# A helical minibinder against a GntR-type helix-turn-helix protein

The starting design is a 93-residue minibinder that lays its second helix across a bacterial HTH gntR-type domain-containing protein. All structures and effects described here come from computer prediction, not measurement.

Target: MFRKPSPSSGVPIYVQIKEQIRHAIETGAISAGDQLPGIRSLAETLIINPNTVIKVYRELEQEGVLEILHGLGAFVASCRRSLSRAEEIRGAQELVHEFVDTLKKQGLAEGEIRRLFEAELAGEVQRR

Starting binder: GISEEEYEELEEALEEAIDEGDDKTFFLYLMYLLEDSSAEDRRRLRRRMRRFFRKLRRRVRDDEGKRRLLRRYKRMFERMVDAYDRASEAAAQ

A model of the two together, with the target as the first chain:
Amino acid sequence: MFRKPSPSSGVPIYVQIKEQIRHAIETGAISAGDQLPGIRSLAETLIINPNTVIKVYRELEQEGVLEILHGLGAFVASCRRSLSRAEEIRGAQELVHEFVDTLKKQGLAEGEIRRLFEAELAGEVQRR
Amino acid sequence: GISEEEYEELEEALEEAIDEGDDKTFFLYLMYLLEDSSAEDRRRLRRRMRRFFRKLRRRVRDDEGKRRLLRRYKRMFERMVDAYDRASEAAAQ
């Protein structure tokens, strides 16, 4: 699920991991109420200091993204917290960018992509 | 097993979390210590944490508020280790 961070990217390791967790939540790869990995397991998988994982989990909890339930672990926050409107818009922009890029790689022209989104918004595309 | 160096860093971090009343940071460090722990690991951890809490209580002998705080964190630790023992026993059946 999570990729090993790049020490040479110029972005601090803990920031890279925070952003991977946010992205996983924004894309639905993990959902409200899902449990995050154990601290030792994640640190070993990503080859990082466990203190970095603890820092990340605690900071995301302070921001309302995760909940820490004593005796149970760290979980994606449920309906008790909401992202700011600006964060929601930025997340949506990133998602749209990835989707459009994927469709272009599949060979769809801009006009085809535009028509597909317009149809979906209008409800003209029927699920079978 | 946890190395002596890890225990030294851990004790400093745990004391800081307790001083700040940061239950969540304290819990995250316990989660780290108890993950994939064996029964022997947990016995060793119980012994070290008893010494840790005893040392801290001696330093604040005249501060009843701080001593109550330490008892609360000690109970949190004990309950969590007990839960891991029960989970390990259940998984073995």

Binder L28 sits among target I39, I54, Y57, R58 and I68, while binder Y32 lies against target I39, R40 and P50. Just past the helix, binder E35 hydrogen-bonds to the target backbone from I39 to S41. At the other end, binder D22 and K24 form salt bridges with target R58 and E61, respectively.

Each mutant is compared with its parent, the best design so far. All swaps are in the binder.

## 1. D23→E/M76→I

Neither D23 in helix 2 nor M76 in helix 4 steadily touches the target. Following these swaps, the binder is predicted to bind about as strongly as before, so the parent stays. E23 only grazes target H70, and I76 makes no lasting contact.

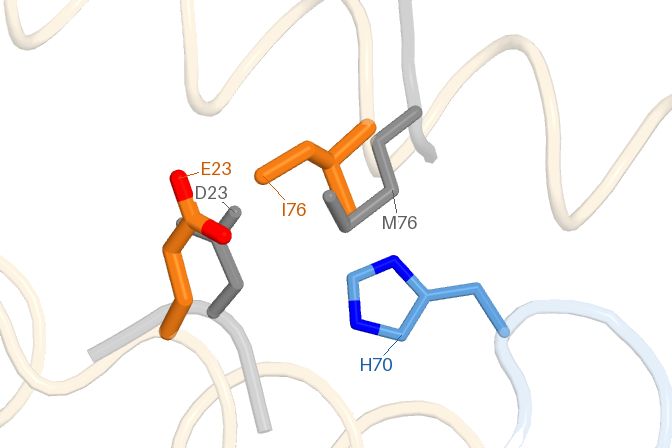
D23→E/M76→I near target H70, with old side chains gray, new ones orange and target residues blue. Dashes in these pictures mark polar contacts in a single prediction; a bond that most other predictions lack is treated as absent in the text.

## 2. D22→E/Y32→D

D22 pairs with target R58, and Y32 covers target I39, R40 and P50. The predicted binding call is a large loss, with no reliable pose. Trading an aromatic ring for a short acid probably strips away packing, though D22→E may contribute.

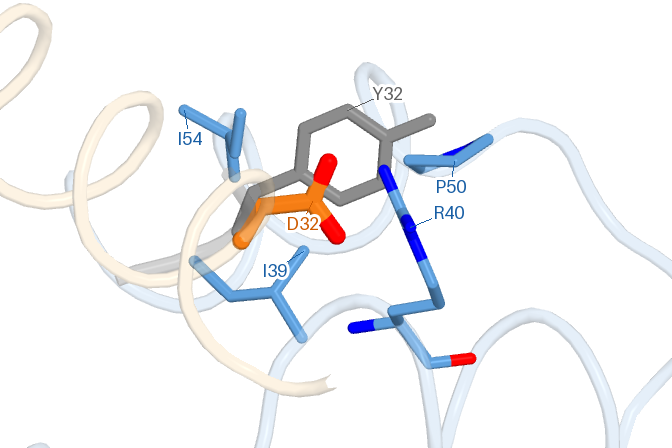
Y32→D beside target I39, R40 and P50.

## 3. D23→E/E35→R

D23 has no steady partner, whereas E35 holds the target's I39–S41 backbone. Applied to the parent, the pair strongly disfavors modelled binding, and the placement becomes uncertain. D23→E was tolerated earlier, which points to R35: arginine cannot accept hydrogen bonds as a carboxylate does.

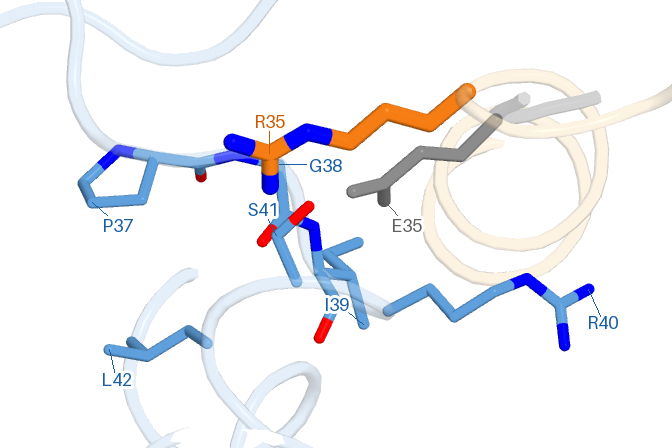
E35→R beside target I39, R40 and S41.

## 4. Y32→F/E35→Y

Y32 and E35 both engage target I39 and R40. If these swaps were made, binding would probably be severely compromised. No convincing complex emerges. Phenylalanine keeps the ring at 32, so the lost carboxylate at 35 is the likelier cause.

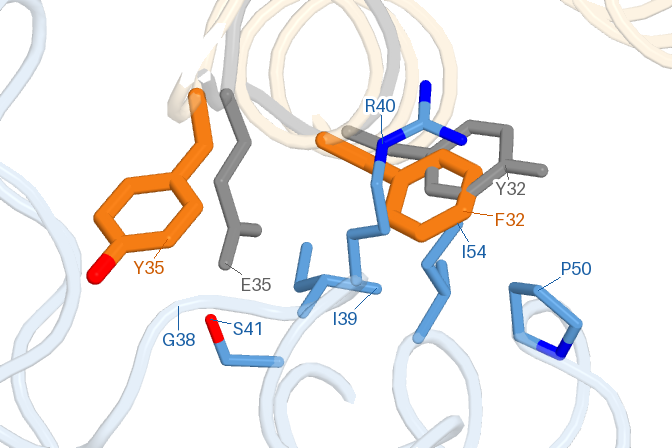
Y32→F/E35→Y with target G38–S41 and P50.

## 5. K24→L/M31→R

K24 touches target R58 and I68 and pairs with E61, while M31 rests on target G73. Following the swaps, the binder is expected to bind more weakly, and its position is unresolved. Either the missing charge at 24 or a bulky new charge at 31 could be responsible.

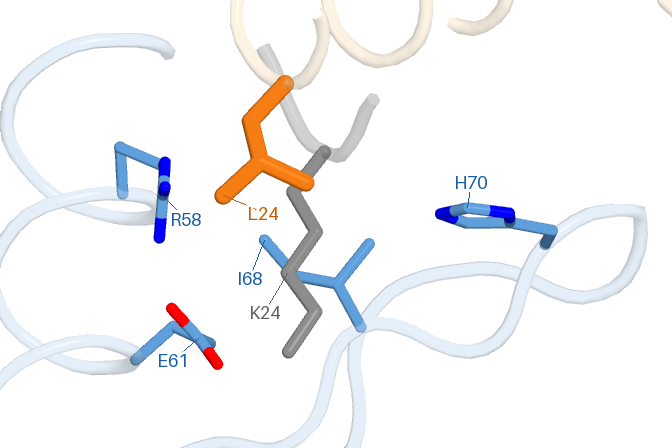
K24→L among target R58, E61 and I68.

## 6. T25→V/D36→E

T25 in helix 2 brushes target R58, and loop residue D36 brushes target S41. The computed binding call is essentially no change, and the parent is kept. V25 packs against target R58, and E36 reaches target R40 but nears the like-charged E44. Other contacts come and go, so gains and costs may cancel.

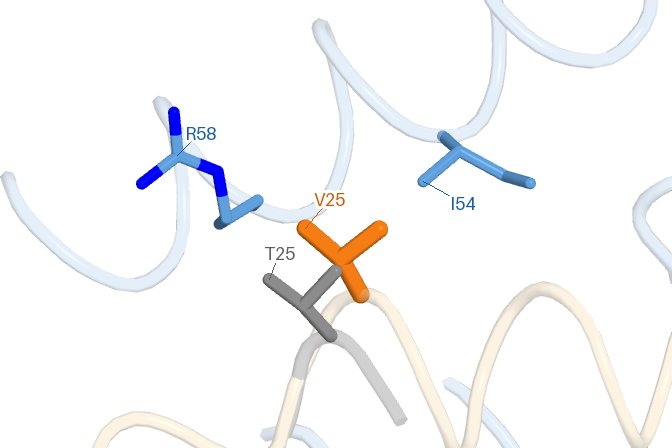
T25→V beside target I54 and R58.

## 7. D22→F/E35→A

These swaps remove the acids that meet target R58 and the I39–S41 backbone. Applied to the parent, they are predicted to disfavor binding heavily. No dependable pose remains, plausibly because neither nonpolar replacement can supply those polar interactions.

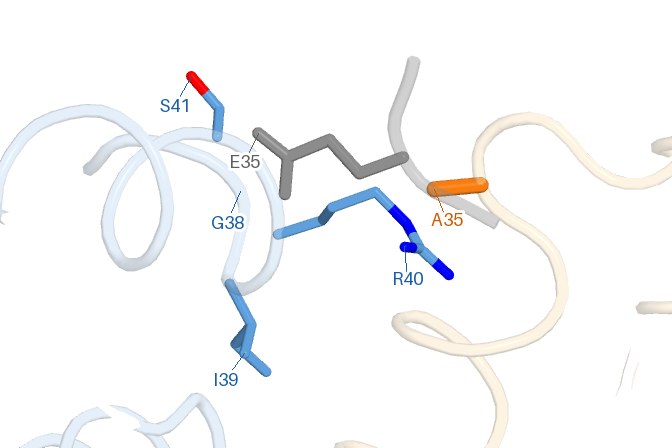
E35→A beside target G38–S41.

## 8. L28→V/Y32→D

L28 and Y32, a helical turn apart, cover the target's nonpolar patch around I39. With both replaced, binding would probably be greatly weakened. The binder finds no clear seat, and both shorter side chains likely leave the patch underfilled.

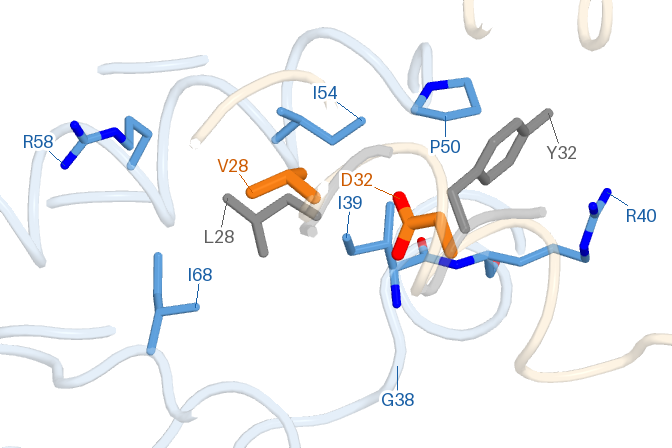
L28→V/Y32→D facing target I39, P50, I54 and I68.

## 9. L28→T/E35→F

L28 nestles between target I39, I54 and I68, and E35 bonds to target S41 and the nearby backbone. Following these swaps, predicted binding is far weaker, with no trustworthy pose. Both look mismatched: a small polar group in a greasy site, and a greasy ring in a polar one.

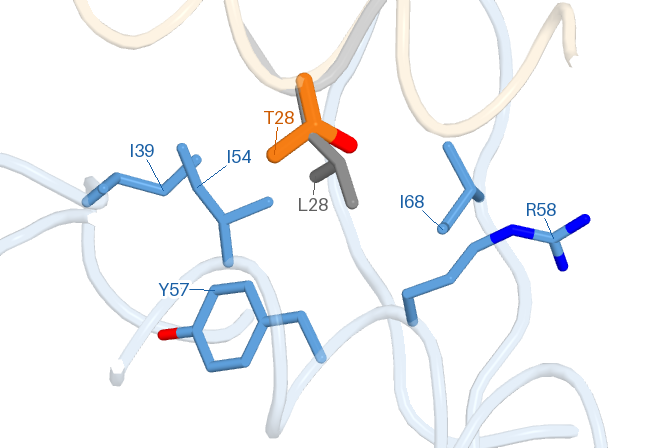
L28→T among target I39, I54, Y57 and I68.

## 10. M76→Q/E89→R

Both positions lie in helix 4, without steady target contacts. The predicted binding call is a gain, and this mutant becomes the parent. Q76 skims target H70, while R89 has no partner. Binder M80 now meets target H70, and binder E9 replaces Y29 in bonding to target N51. The swapped residues' own contacts do little to explain the gain.

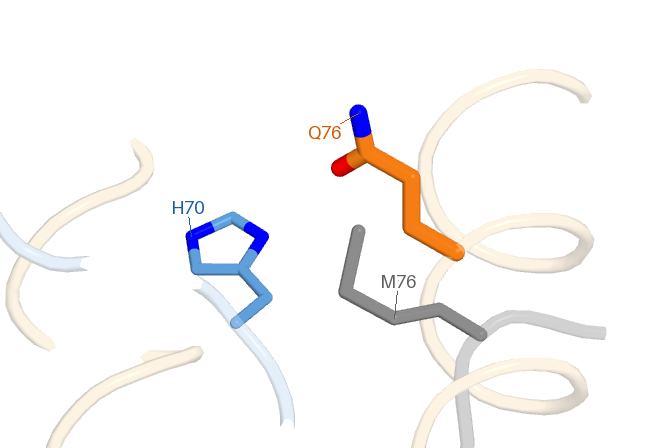
M76→Q beside target H70.

## 11. T25→E/M31→A

T25 lightly touches target I54 and R58, and M31 leans on target I68 and G73. In the parent, these swaps sharply disfavor computed binding, leaving no well-defined complex. Alanine probably gives up useful packing, although the new acid near target I54 could also hurt.

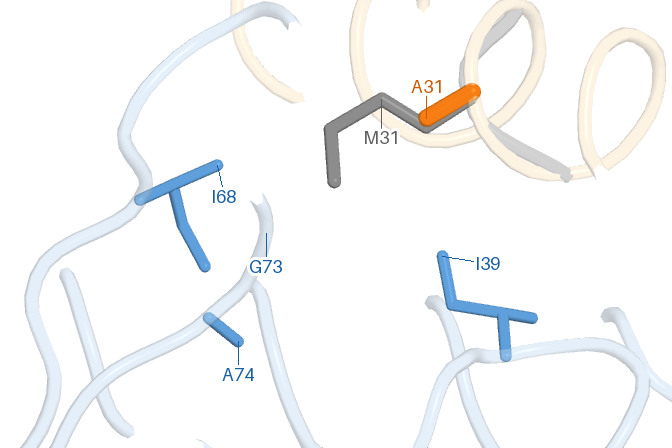
M31→A near target I39, I68 and G73.

## 12. E9→I/M80→I

E9 in helix 1 hydrogen-bonds to target N51, and M80 contacts target H70. If both became isoleucine, binding would probably be compromised. I9 loses touch with the target, while I80 meets target H70 and G71. The missing polar contact or an awkward branched side chain at 80 may outweigh the added packing.

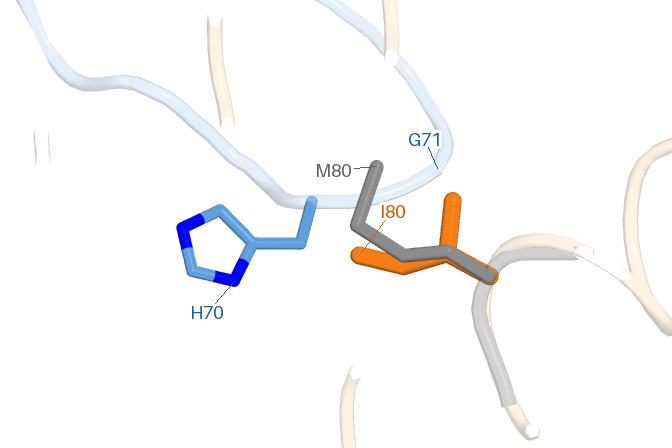
M80→I beside target H70 and G71.

## 13. E35→K/D36→G

E35 grips the target's I39–S41 backbone, and D36 just reaches target R40. Following these swaps, the binder is expected to bind much more weakly and cannot be placed reliably. Lysine is likely a poor partner for backbone NH groups, and glycine may loosen the binder's loop.

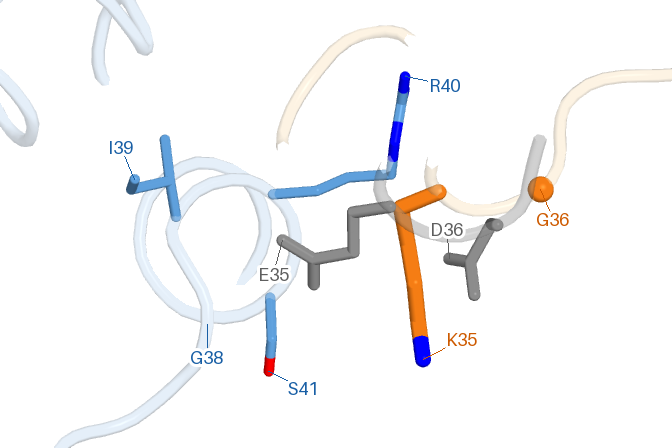
E35→K/D36→G beside target G38–S41.

## 14. T25→Y/M80→Y

T25 grazes target I54 and R58, and M80 lies against target H70. The modelled binding call is a loss. Y25 rests on target I54 and Y80 on target H70 and G71, but binder E9 and K24 let go of target N51 and R58, respectively. The large rings may nudge the binder out of position.

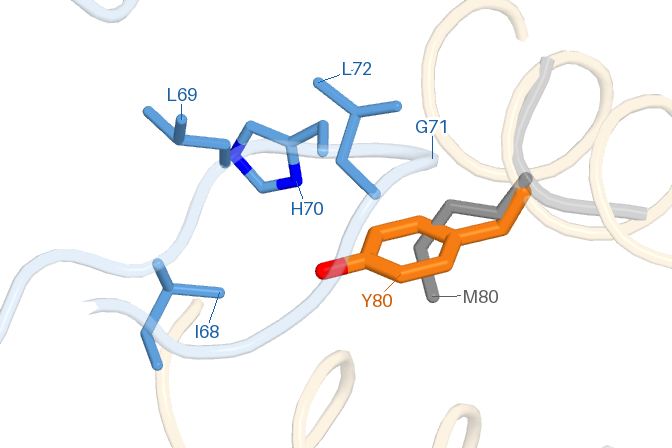
M80→Y along target I68–L72.

## 15. F27→Q/A83→R

F27 in helix 2 touches target H70, while A83 in helix 4 has no steady contact. Applied to the parent, the pair favors predicted binding and is carried forward. Q27 still meets target H70, and R83 reaches target G71. Binder K24 bonds to the backbone of target I68, and binder Y29 takes target N51 back from E9. Long polar side chains may suit this target loop, though neither swap is tested alone.

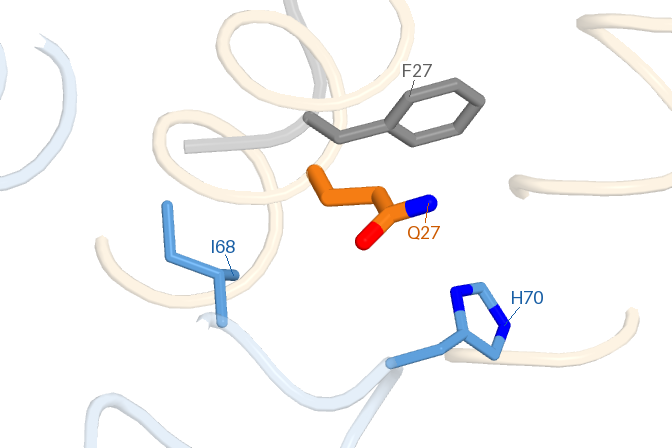
F27→Q beside target I68 and H70.

## 16. Y29→R/M80→A

Y29 in helix 2 bonds to target N51 and lies on I54, while M80 covers target H70 and G71. With these swaps, binding would probably be improved, making this mutant the parent. R29 keeps both of the tyrosine's contacts. A80 and R83 lose their hold on the target loop, while binder M31 gains target G71 and binder D36 gains target R40. Less bulk at 80 may let the binder settle, or arginine may simply fit better.

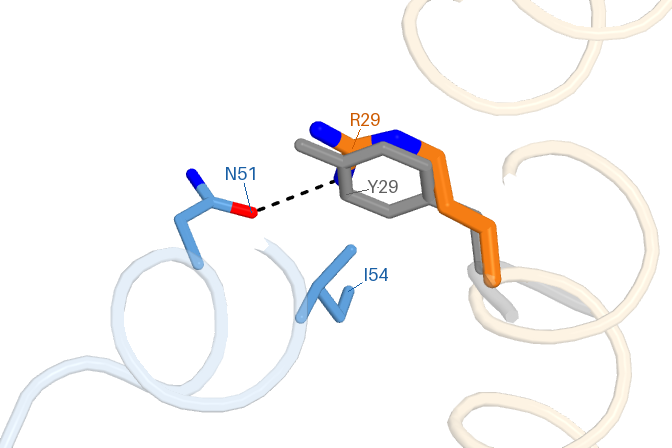
Y29→R beside target N51 and I54.

## 17. D22→Q/T25→Q

D22 forms a salt bridge with target R58, which T25 only brushes. Following the swaps, predicted binding is weaker. Q22 has no steady partner, Q25 hydrogen-bonds to target R58, and binder K24 stops packing there. A neutral hydrogen bond seems a poor substitute for the charge pair.

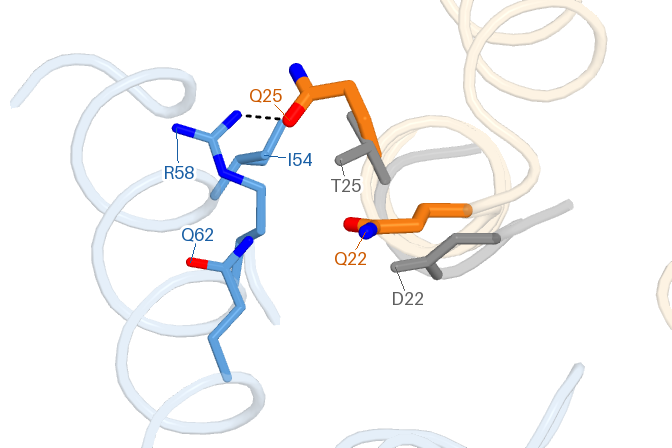
D22→Q/T25→Q near target I54, R58 and Q62.

## 18. R29→K/Q76→M

R29 engages target N51 and I54, and Q76 now rests on target H70. The computed binding call is a loss. K29 keeps the hydrogen bond but not the packing on target I54, while M76 still touches target H70. Arginine's flat end may cover I54 better, though restoring methionine could also cost something.

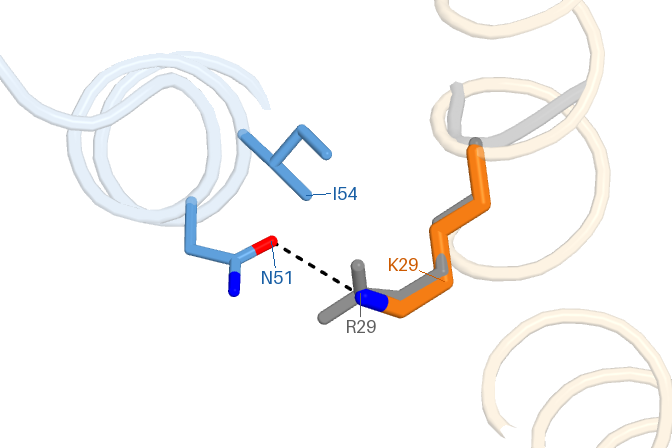
R29→K beside target N51 and I54.

## 19. E9→L/R29→K

E9 only skims target N51, while R29 bonds to it and covers target I54. Applied to the parent, the pair strongly disfavors predicted binding. L9 has no lasting contact, and K29 scarcely reaches either target residue. Changing both neighbors of target N51 probably undermines this polar edge.

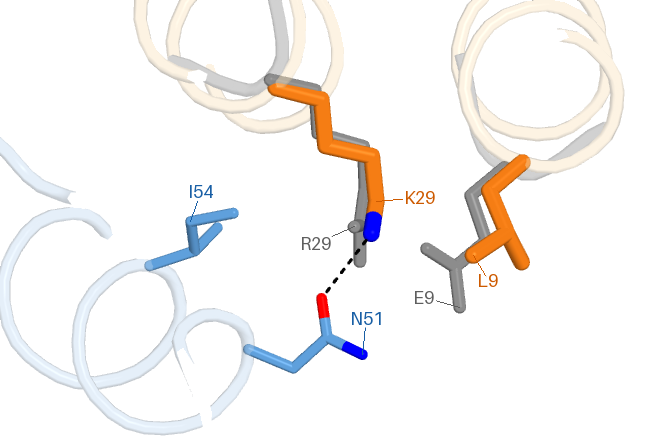
E9→L/R29→K near target N51 and I54.

## The resulting design

The best design is mutant 16, which carries F27→Q/Y29→R/M76→Q/M80→A/A83→R/E89→R. It is predicted to bind far better than the start, with a confidently modelled interface in which binder R83 hydrogen-bonds to the backbone of target G71.

Final binder: GISEEEYEELEEALEEAIDEGDDKTFQLRLMYLLEDSSAEDRRRLRRRMRRFFRKLRRRVRDDEGKRRLLRRYKRQFERAVDRYDRASRAAAQ

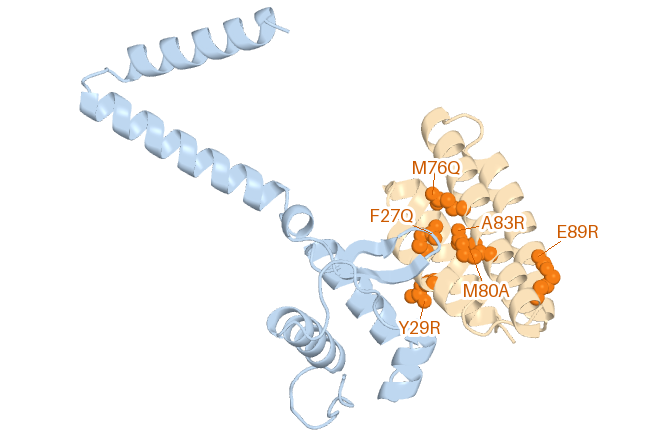
The final complex, with the target pale blue, the binder pale orange and side chains that differ from the start as orange spheres.

## What this target wants

The predictions favor a substantial hydrophobic core on binder helix 2: leucine at 28, methionine at 31 and an aromatic ring at 32. They also favor glutamate at 35 against the target's I39–S41 backbone, since every mutant lacking it fares far worse. At the opposite edge, they favor keeping binder D22 by target R58 and binder K24 by target E61.

Around this core, the preferred design has arginine at 29 across target N51 and I54. It faces the target's H70–G71 loop with glutamines at 27 and 76, arginine at 83 and a small residue at 80.

Because the swaps come in pairs, these individual roles are inferences. The predictions argue against shrinking the core, removing the acids at 22 and 35, using lysine at 29, or placing branched or aromatic bulk at 80.